# A helical minibinder against a YARHG domain

A phenylalanine sat in the middle of the site, with small alanines and glycines around it and acidic side chains along one flank. The target was a YARHG domain-containing protein from Hyphomicrobiales, possibly a single domain of the full protein, and the binder was a helical miniprotein of 70 residues. Every structure here, and every gain, loss or lack of change, was computed rather than measured.

Target sequence: MRTALLAPALSLAILGSAPASAAPLCDELWGERNAVYAEAGYCFRTPRGIQAFGNAGCRFDEIRDVPLSARDRQKVSAIVREKQRSGCRE

Starting binder sequence: QSEAVRRFIRKNPYAYWLFKRKYKKKYRKKGYSDEEIEKILEFLAEEFVQIMQYVQEQGDEEEFLKFLLQ

The phenylalanine was target F53. The site combined an acidic helix, running from D27 to E39, with a short helical stretch at Q51 to F53 and the loops around Y42 and A56. The binder met it mostly through helix 1. Binder R10 lay against target A56, P13 against A38, E39 and F53, and Y14 against G31, E32 and A35. Binder W17 spread over target D27, E28, W30, G31, A52 and F53. Further along, binder K20 hydrogen-bonded to the backbone of target A52, and R21 formed salt bridges with target D27 and E28. From binder helix 3, L69 also reached target E28.

A script chose the replacements, all in the binder, and each step was built on the running best and compared with it.

## The face of helix 1

The first step combined P13W with R21H and ranked worse than the starting design. The variant could not be placed on the target with confidence, so there were no new contacts to inspect. Tryptophan may have been too large for the space that proline occupied against target A38, E39 and F53. Histidine, shorter than arginine and mostly neutral, would also be a poor partner for target D27 and E28. Either replacement could have been responsible, and neither was kept.

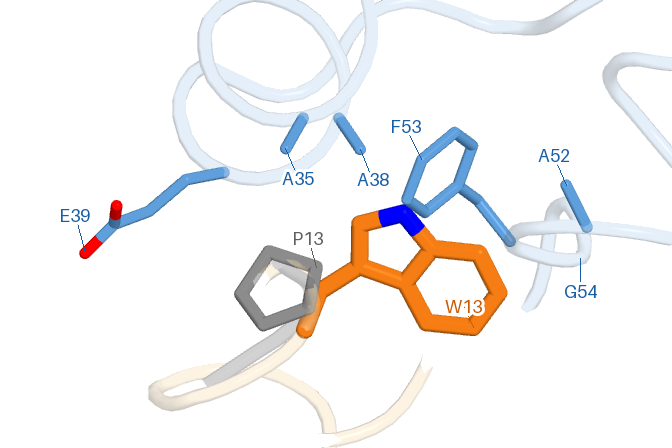
P13W laid onto the earlier pose near target A38, E39 and F53, with the old side chain in gray, the new one in orange and target residues in blue. Only one of the repeated predictions is pictured each time, with dashes for its possible hydrogen bonds; the discussion ignores those that don't recur across predictions.

W17N was predicted to destabilize the complex. The indole had spanned the gap from target W30 and G31 to A52 and F53, and with asparagine no reliable binding mode emerged. A glycine in a helix leaves a shallow, exposed patch that a flat ring can cover well, and a small polar amide probably could not do that job. The tryptophan stayed.

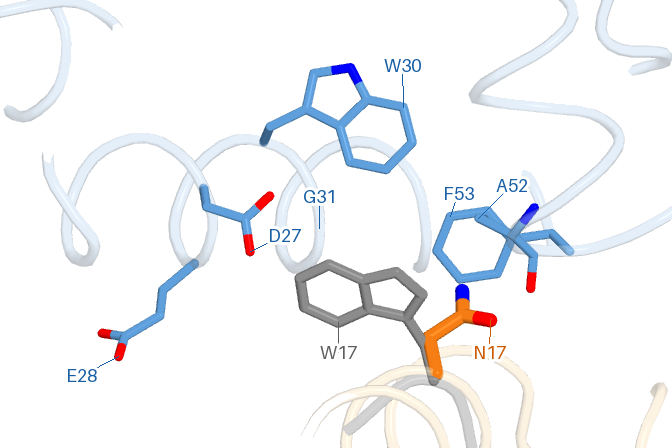
W17N superimposed on the earlier pose, among target D27, E28, W30, G31, A52 and F53.

Y14A, made on the starting design, was disfavored by the calculation. The tyrosine had rested on target G31, E32 and A35, and once it was cut back to a methyl group the binder's position became uncertain. In this background the ring seemed to supply contact that the interface could not spare, and the replacement was dropped.

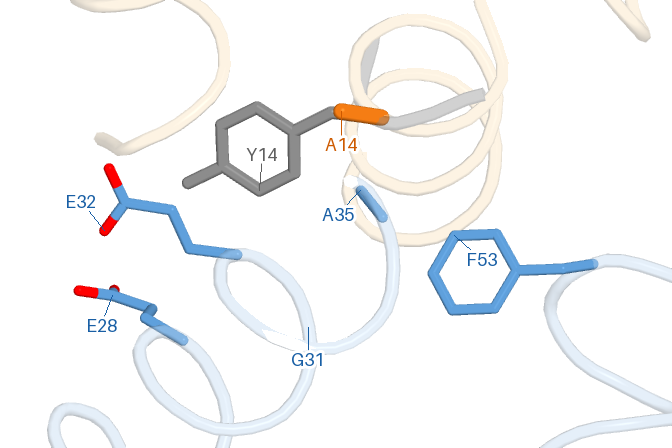
Y14A laid onto the earlier pose, facing target G31, E32 and A35.

The next step paired R10Y with W17H and was inferior by the score. Binder R10 had leaned on target A56, while W17 had covered the patch around G31 and F53. The variant gave no trustworthy arrangement in which to follow either residue. It removed a positive charge at one position and shrank an aromatic ring at the other, and this step alone could not apportion the loss.

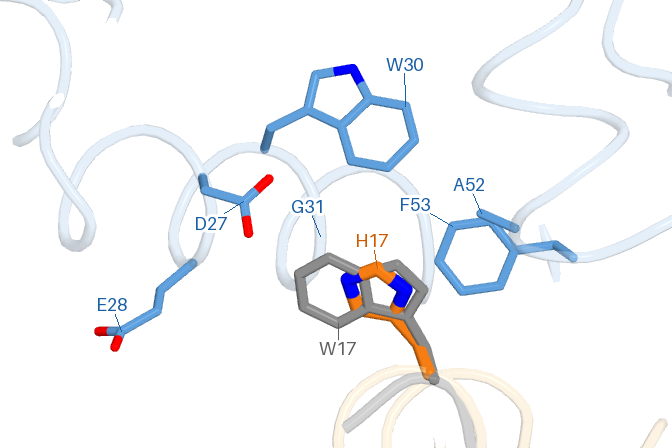
W17H from the paired replacement, overlaid on the earlier pose beside target W30, G31, A52 and F53.

K11E was predicted to be damaging. The lysine had only grazed target E39, yet the glutamate variant had no well-defined position on the target. So slight a contact did not explain the result. Electrostatics may have, since reversing the charge would put a carboxylate near an already acidic surface. The lysine was retained.

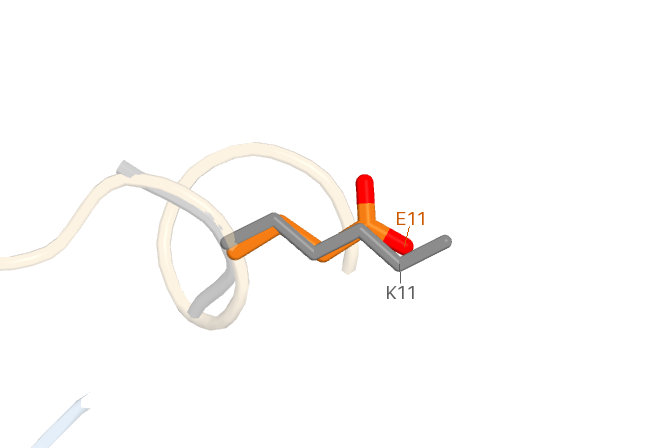
K11E laid onto the earlier pose, with no target residue close enough to be drawn.

W17H on its own ranked worse than the running best, which was still the starting design. The broad contact from target D27 across to F53 gave way to an unresolved interface. This replacement was therefore enough to cause a loss without R10Y. It also suggested that aromaticity alone did not suffice here, as imidazole is smaller and more polar than indole.

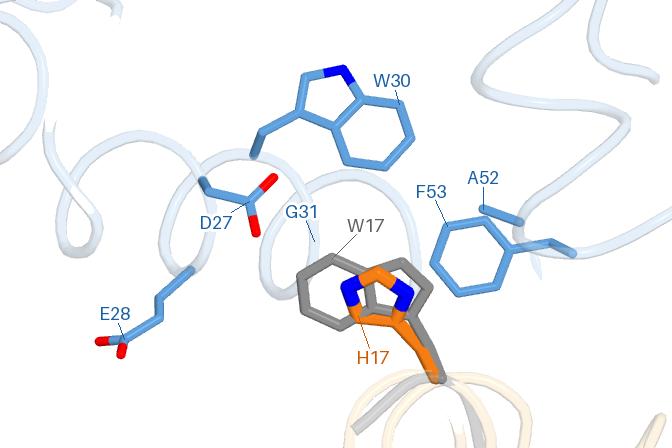
W17H alone, placed on the earlier pose with target D27, E28, W30, G31, A52 and F53.

## Along the target's acidic helix

P13A was predicted to stabilize the complex by a large margin, and it became the running best. Proline had touched target A38, E39 and F53. Alanine kept E39 and F53, met A35 in place of A38, and formed a hydrogen bond from its own backbone to E39. Nearby, binder R10 gained contact with target A38 and a hydrogen bond to the backbone of Y42.

Proline has no amide hydrogen, so exchanging it for alanine frees a backbone donor while keeping the side chain small and nonpolar. That probably let the helix settle against target E39 and brought R10 within reach of the neighboring loop.

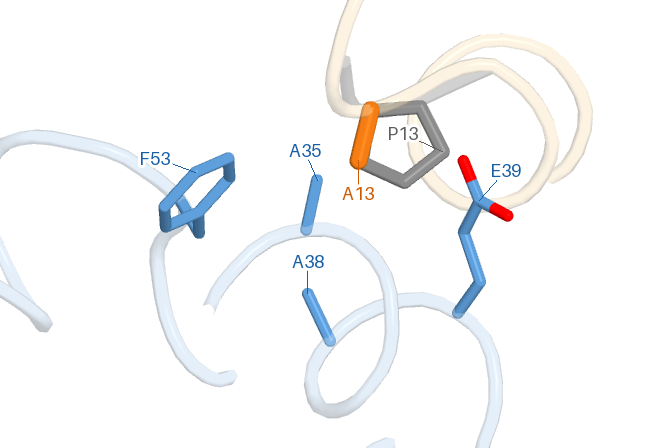
P13A beside target A35, A38, E39 and F53.

R21E, made on the design carrying A13, was disfavored and was not kept. Arginine had formed salt bridges with target D27 and E28, whereas glutamate made no persistent contact. Binder W17 also lost its contacts with those same acidic residues. The likely cause was that repulsion had replaced attraction, easing this end of helix 1 away from the target.

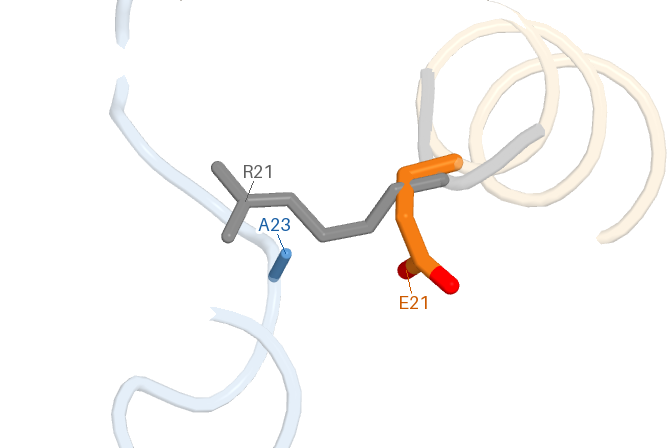
R21E with the old binder laid onto the new pose and target A23 drawn.

A13H ranked far worse than the running best. Alanine had fitted against target A35, E39 and F53 with its backbone bonded to E39, but the histidine variant could not be docked convincingly. An imidazole probably needed more room than this close approach allowed, which would also fit the earlier variant containing P13W.

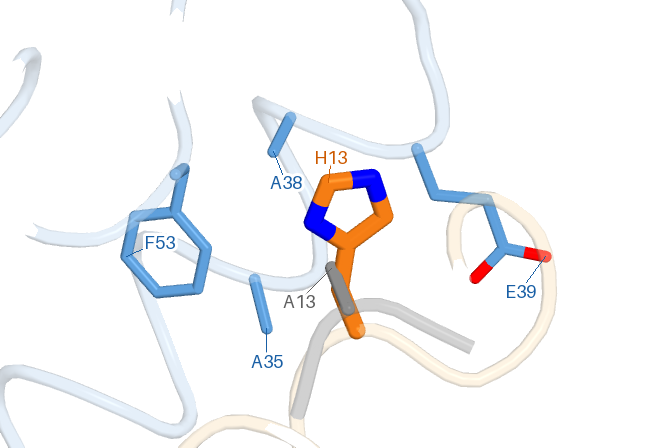
A13H next to target A35, A38, E39 and F53.

W17Q was predicted to be severely damaging. As in the starting design, the tryptophan had covered target D27, E28, W30, G31, A52 and F53, and with glutamine the model offered no dependable placement. Glutamine reaches further than asparagine but still lacks a broad hydrophobic face. The gain at position 13 had evidently not made the indole dispensable, and the running best remained the P13A design.

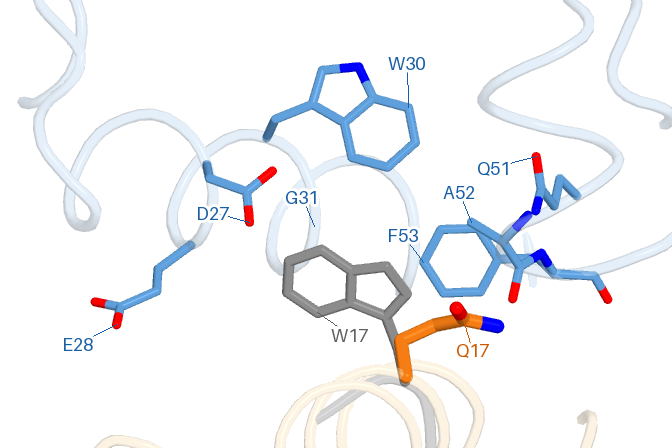
W17Q overlaid on the earlier pose, near target E28, W30, G31, Q51, A52 and F53.

## The rim of the interface

R6K and D60L were introduced together, and the pair was superior by the score. Binder R6 had only brushed target A56, while K6 rested against it, and the neighboring R7 gained a contact with A56 too. Binder W17 lost its contact with target E28. Position 60, in helix 3, had no lasting contact with the target as either aspartate or leucine. A closer fit at the A56 loop was one plausible explanation, but an effect of leucine within the binder could not be excluded, since neither replacement was tried alone. Both were carried forward.

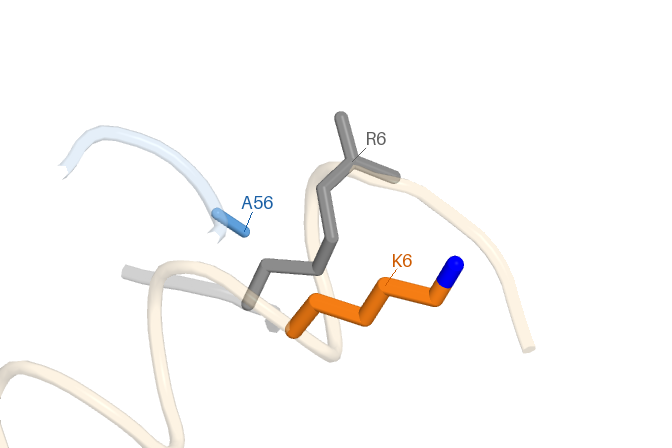
R6K alongside target A56.

Y14A was then tried on this running best and was predicted to be advantageous, so it was kept. The tyrosine had lain against target E32 and A35, with its backbone hydrogen-bonded to E39. Alanine gave up the ring contacts but preserved that bond. Meanwhile binder W17 regained target E28 and extended onto E32, and binder K24 formed a salt bridge with target D27.

The same replacement had ranked worse in the starting design. One reading was that, once the backbone was anchored to E39, the tyrosine was no longer needed as a support, and removing it let the rest of the helix fit more closely. Whatever the mechanism, its effect depended on the replacements already present.

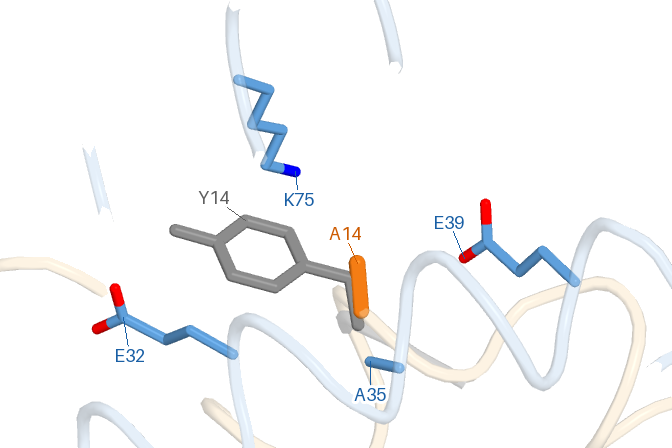
Y14A with target E32, A35, E39 and K75.

E38R, in binder helix 2, was predicted to be tolerated, ranking about level with the running best. The glutamate had made only glancing contact with target Q51, and the arginine found no steady partner. A charge reversal with so little effect was consistent with a position at the very edge of the interface. It was not adopted.

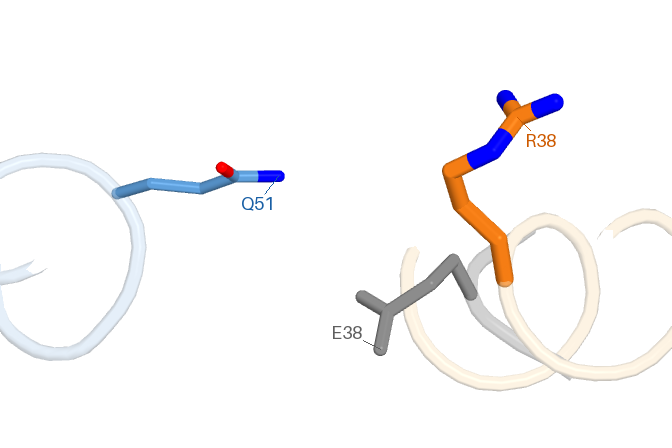
Binder E38R near target Q51.

## The target's loops and the surface around F53

R10W was predicted to destabilize the complex greatly. In the running best, the arginine hydrogen-bonded to the backbones of target A38, Y42 and G54 and lay against A38, F53 and N55. With tryptophan, no clear bound arrangement remained. A guanidinium group on a flexible chain can donate to carbonyls in several directions at once, and a rigid, bulky indole probably could neither fit the same way nor reproduce that network.

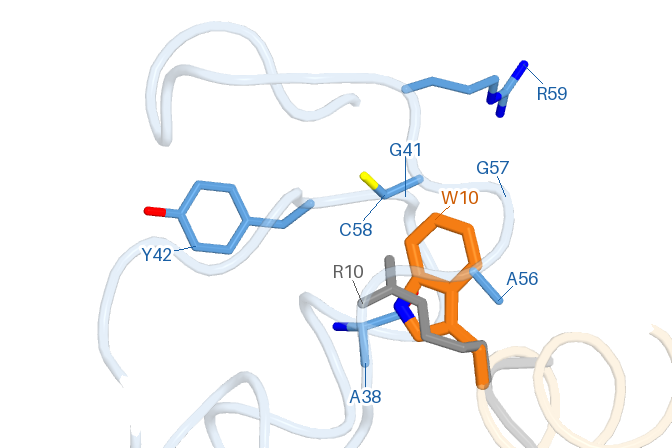
R10W laid onto the earlier pose, among target A38, G41, Y42, A56, G57 and C58.

A13S was far inferior by the score. The alanine methyl had sat against target A35 and F53, with the backbone bonded to E39, and the serine variant could not be positioned reliably. Serine keeps the backbone amide and adds only an oxygen, so the size of the loss was striking. Its hydroxyl may have been costly to bury against nonpolar neighbors, and its weaker helix preference may have contributed. Alanine stayed.

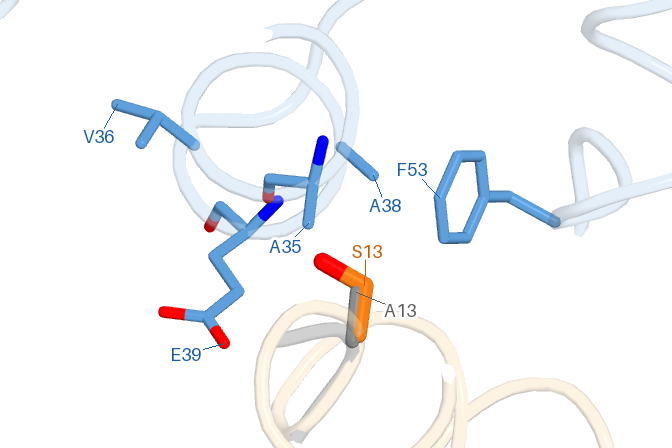
A13S superimposed on the earlier pose, by target A35, V36, A38, E39 and F53.

W17D was strongly disfavored by the calculation. By now the tryptophan covered target D27, E28, W30, G31, E32 and F53 and also hydrogen-bonded to the backbone of E28. The aspartate variant left the binding mode undetermined. It presumably suffered from the same loss of surface as the other replacements at this position, with the added burden of a negative charge facing the acidic helix.

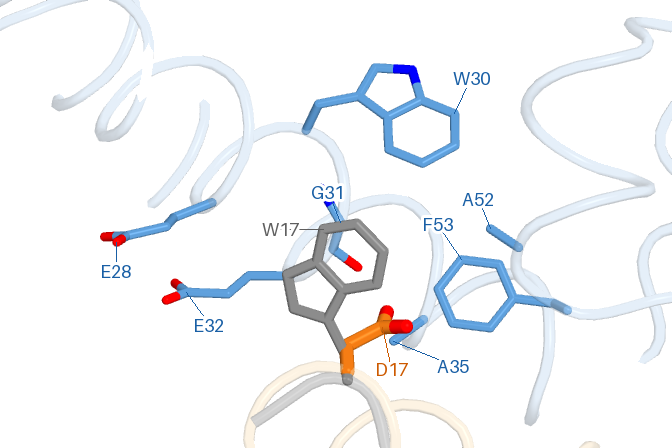
W17D placed on the earlier pose, facing target E28, W30, G31, E32 and F53.

R10Y, this time alone, ranked far worse than the running best. The arginine's bonds to the backbones of target A38, Y42 and G54 had no visible substitute, because the complex could not be modelled with confidence. Tyrosine can donate a hydrogen bond, but a hydroxyl on a stiff, neutral ring seemed no more able than tryptophan to stand in for the guanidinium.

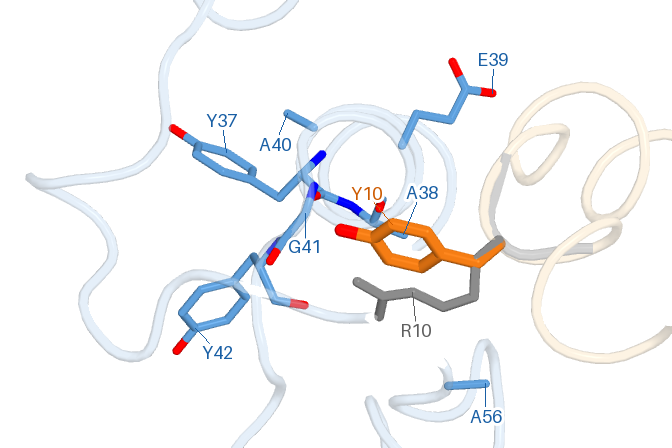
R10Y overlaid on the earlier pose, near target Y37, A38, E39, G41, Y42 and A56.

R10P was predicted to be highly damaging, and the running best was unchanged. Where arginine had tied target A38 to the Y42 and G54 loops, proline gave no credible bound structure. It has no hydrogen-bond donor and could also have distorted helix 1. Since both aromatic replacements fared badly as well, the loss of the arginine itself was the simplest common explanation.

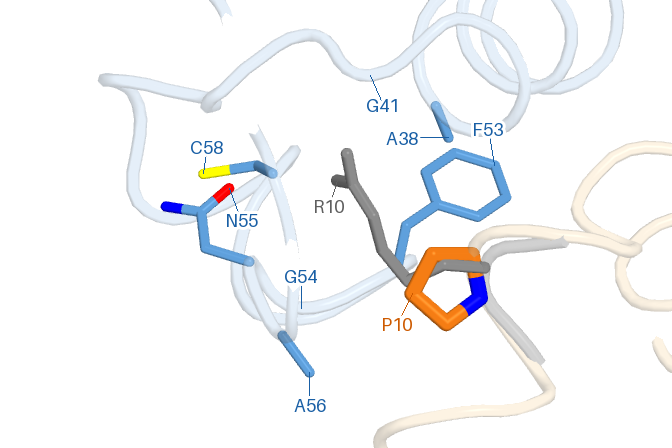
R10P laid onto the earlier pose, with target A38, G41, F53, G54, N55 and A56.

## The interface as a whole

The overall best design carried R6K, P13A, Y14A and D60L. It ranked far better than the start, and its interface was predicted with confidence.

Final binder sequence: QSEAVKRFIRKNAAAYWLFKRKYKKKYRKKGYSDEEIEKILEFLAEEFVQIMQYVQEQGLEEEFLKFLLQ

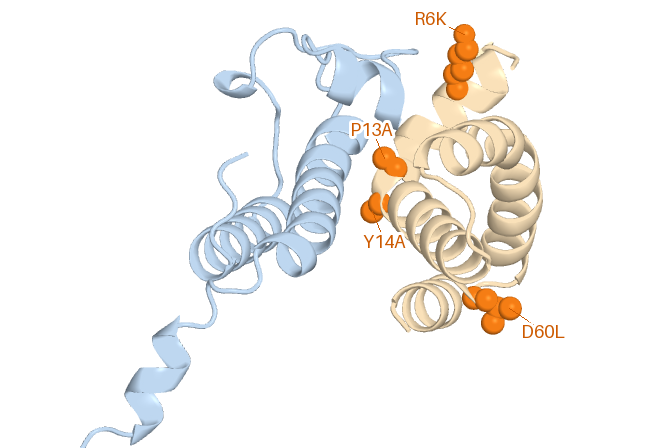
The whole final complex, with the target in pale blue, the binder in pale orange and the side chains that differ from the start as orange spheres.

The predictions favored a binder that presented one helix to this target, with positions 10, 13 and 17 carrying the interface. They favored arginine at 10, bonded to the backbones of target A38, Y42 and G54, and tryptophan at 17, spread over the surface around target G31 and F53. Between these they favored alanine at 13, small and nonpolar against target A35 and F53, with the backbone at 13 and 14 free to bond to target E39. Alanine at 14 was preferred only in the design that already carried P13A, R6K and D60L.

Basic residues flanked this core in the best model. Binder K6 and R7 lay on target A56, K20 bonded to the backbone of A52, and R21 and K24 paired with E28 and D27, respectively. The calculations argued against glutamate at binder positions 11 and 21, aromatic residues or proline at 10, anything bulkier or more polar than alanine among the residues tried at 13, and smaller, polar substitutes for the tryptophan at 17.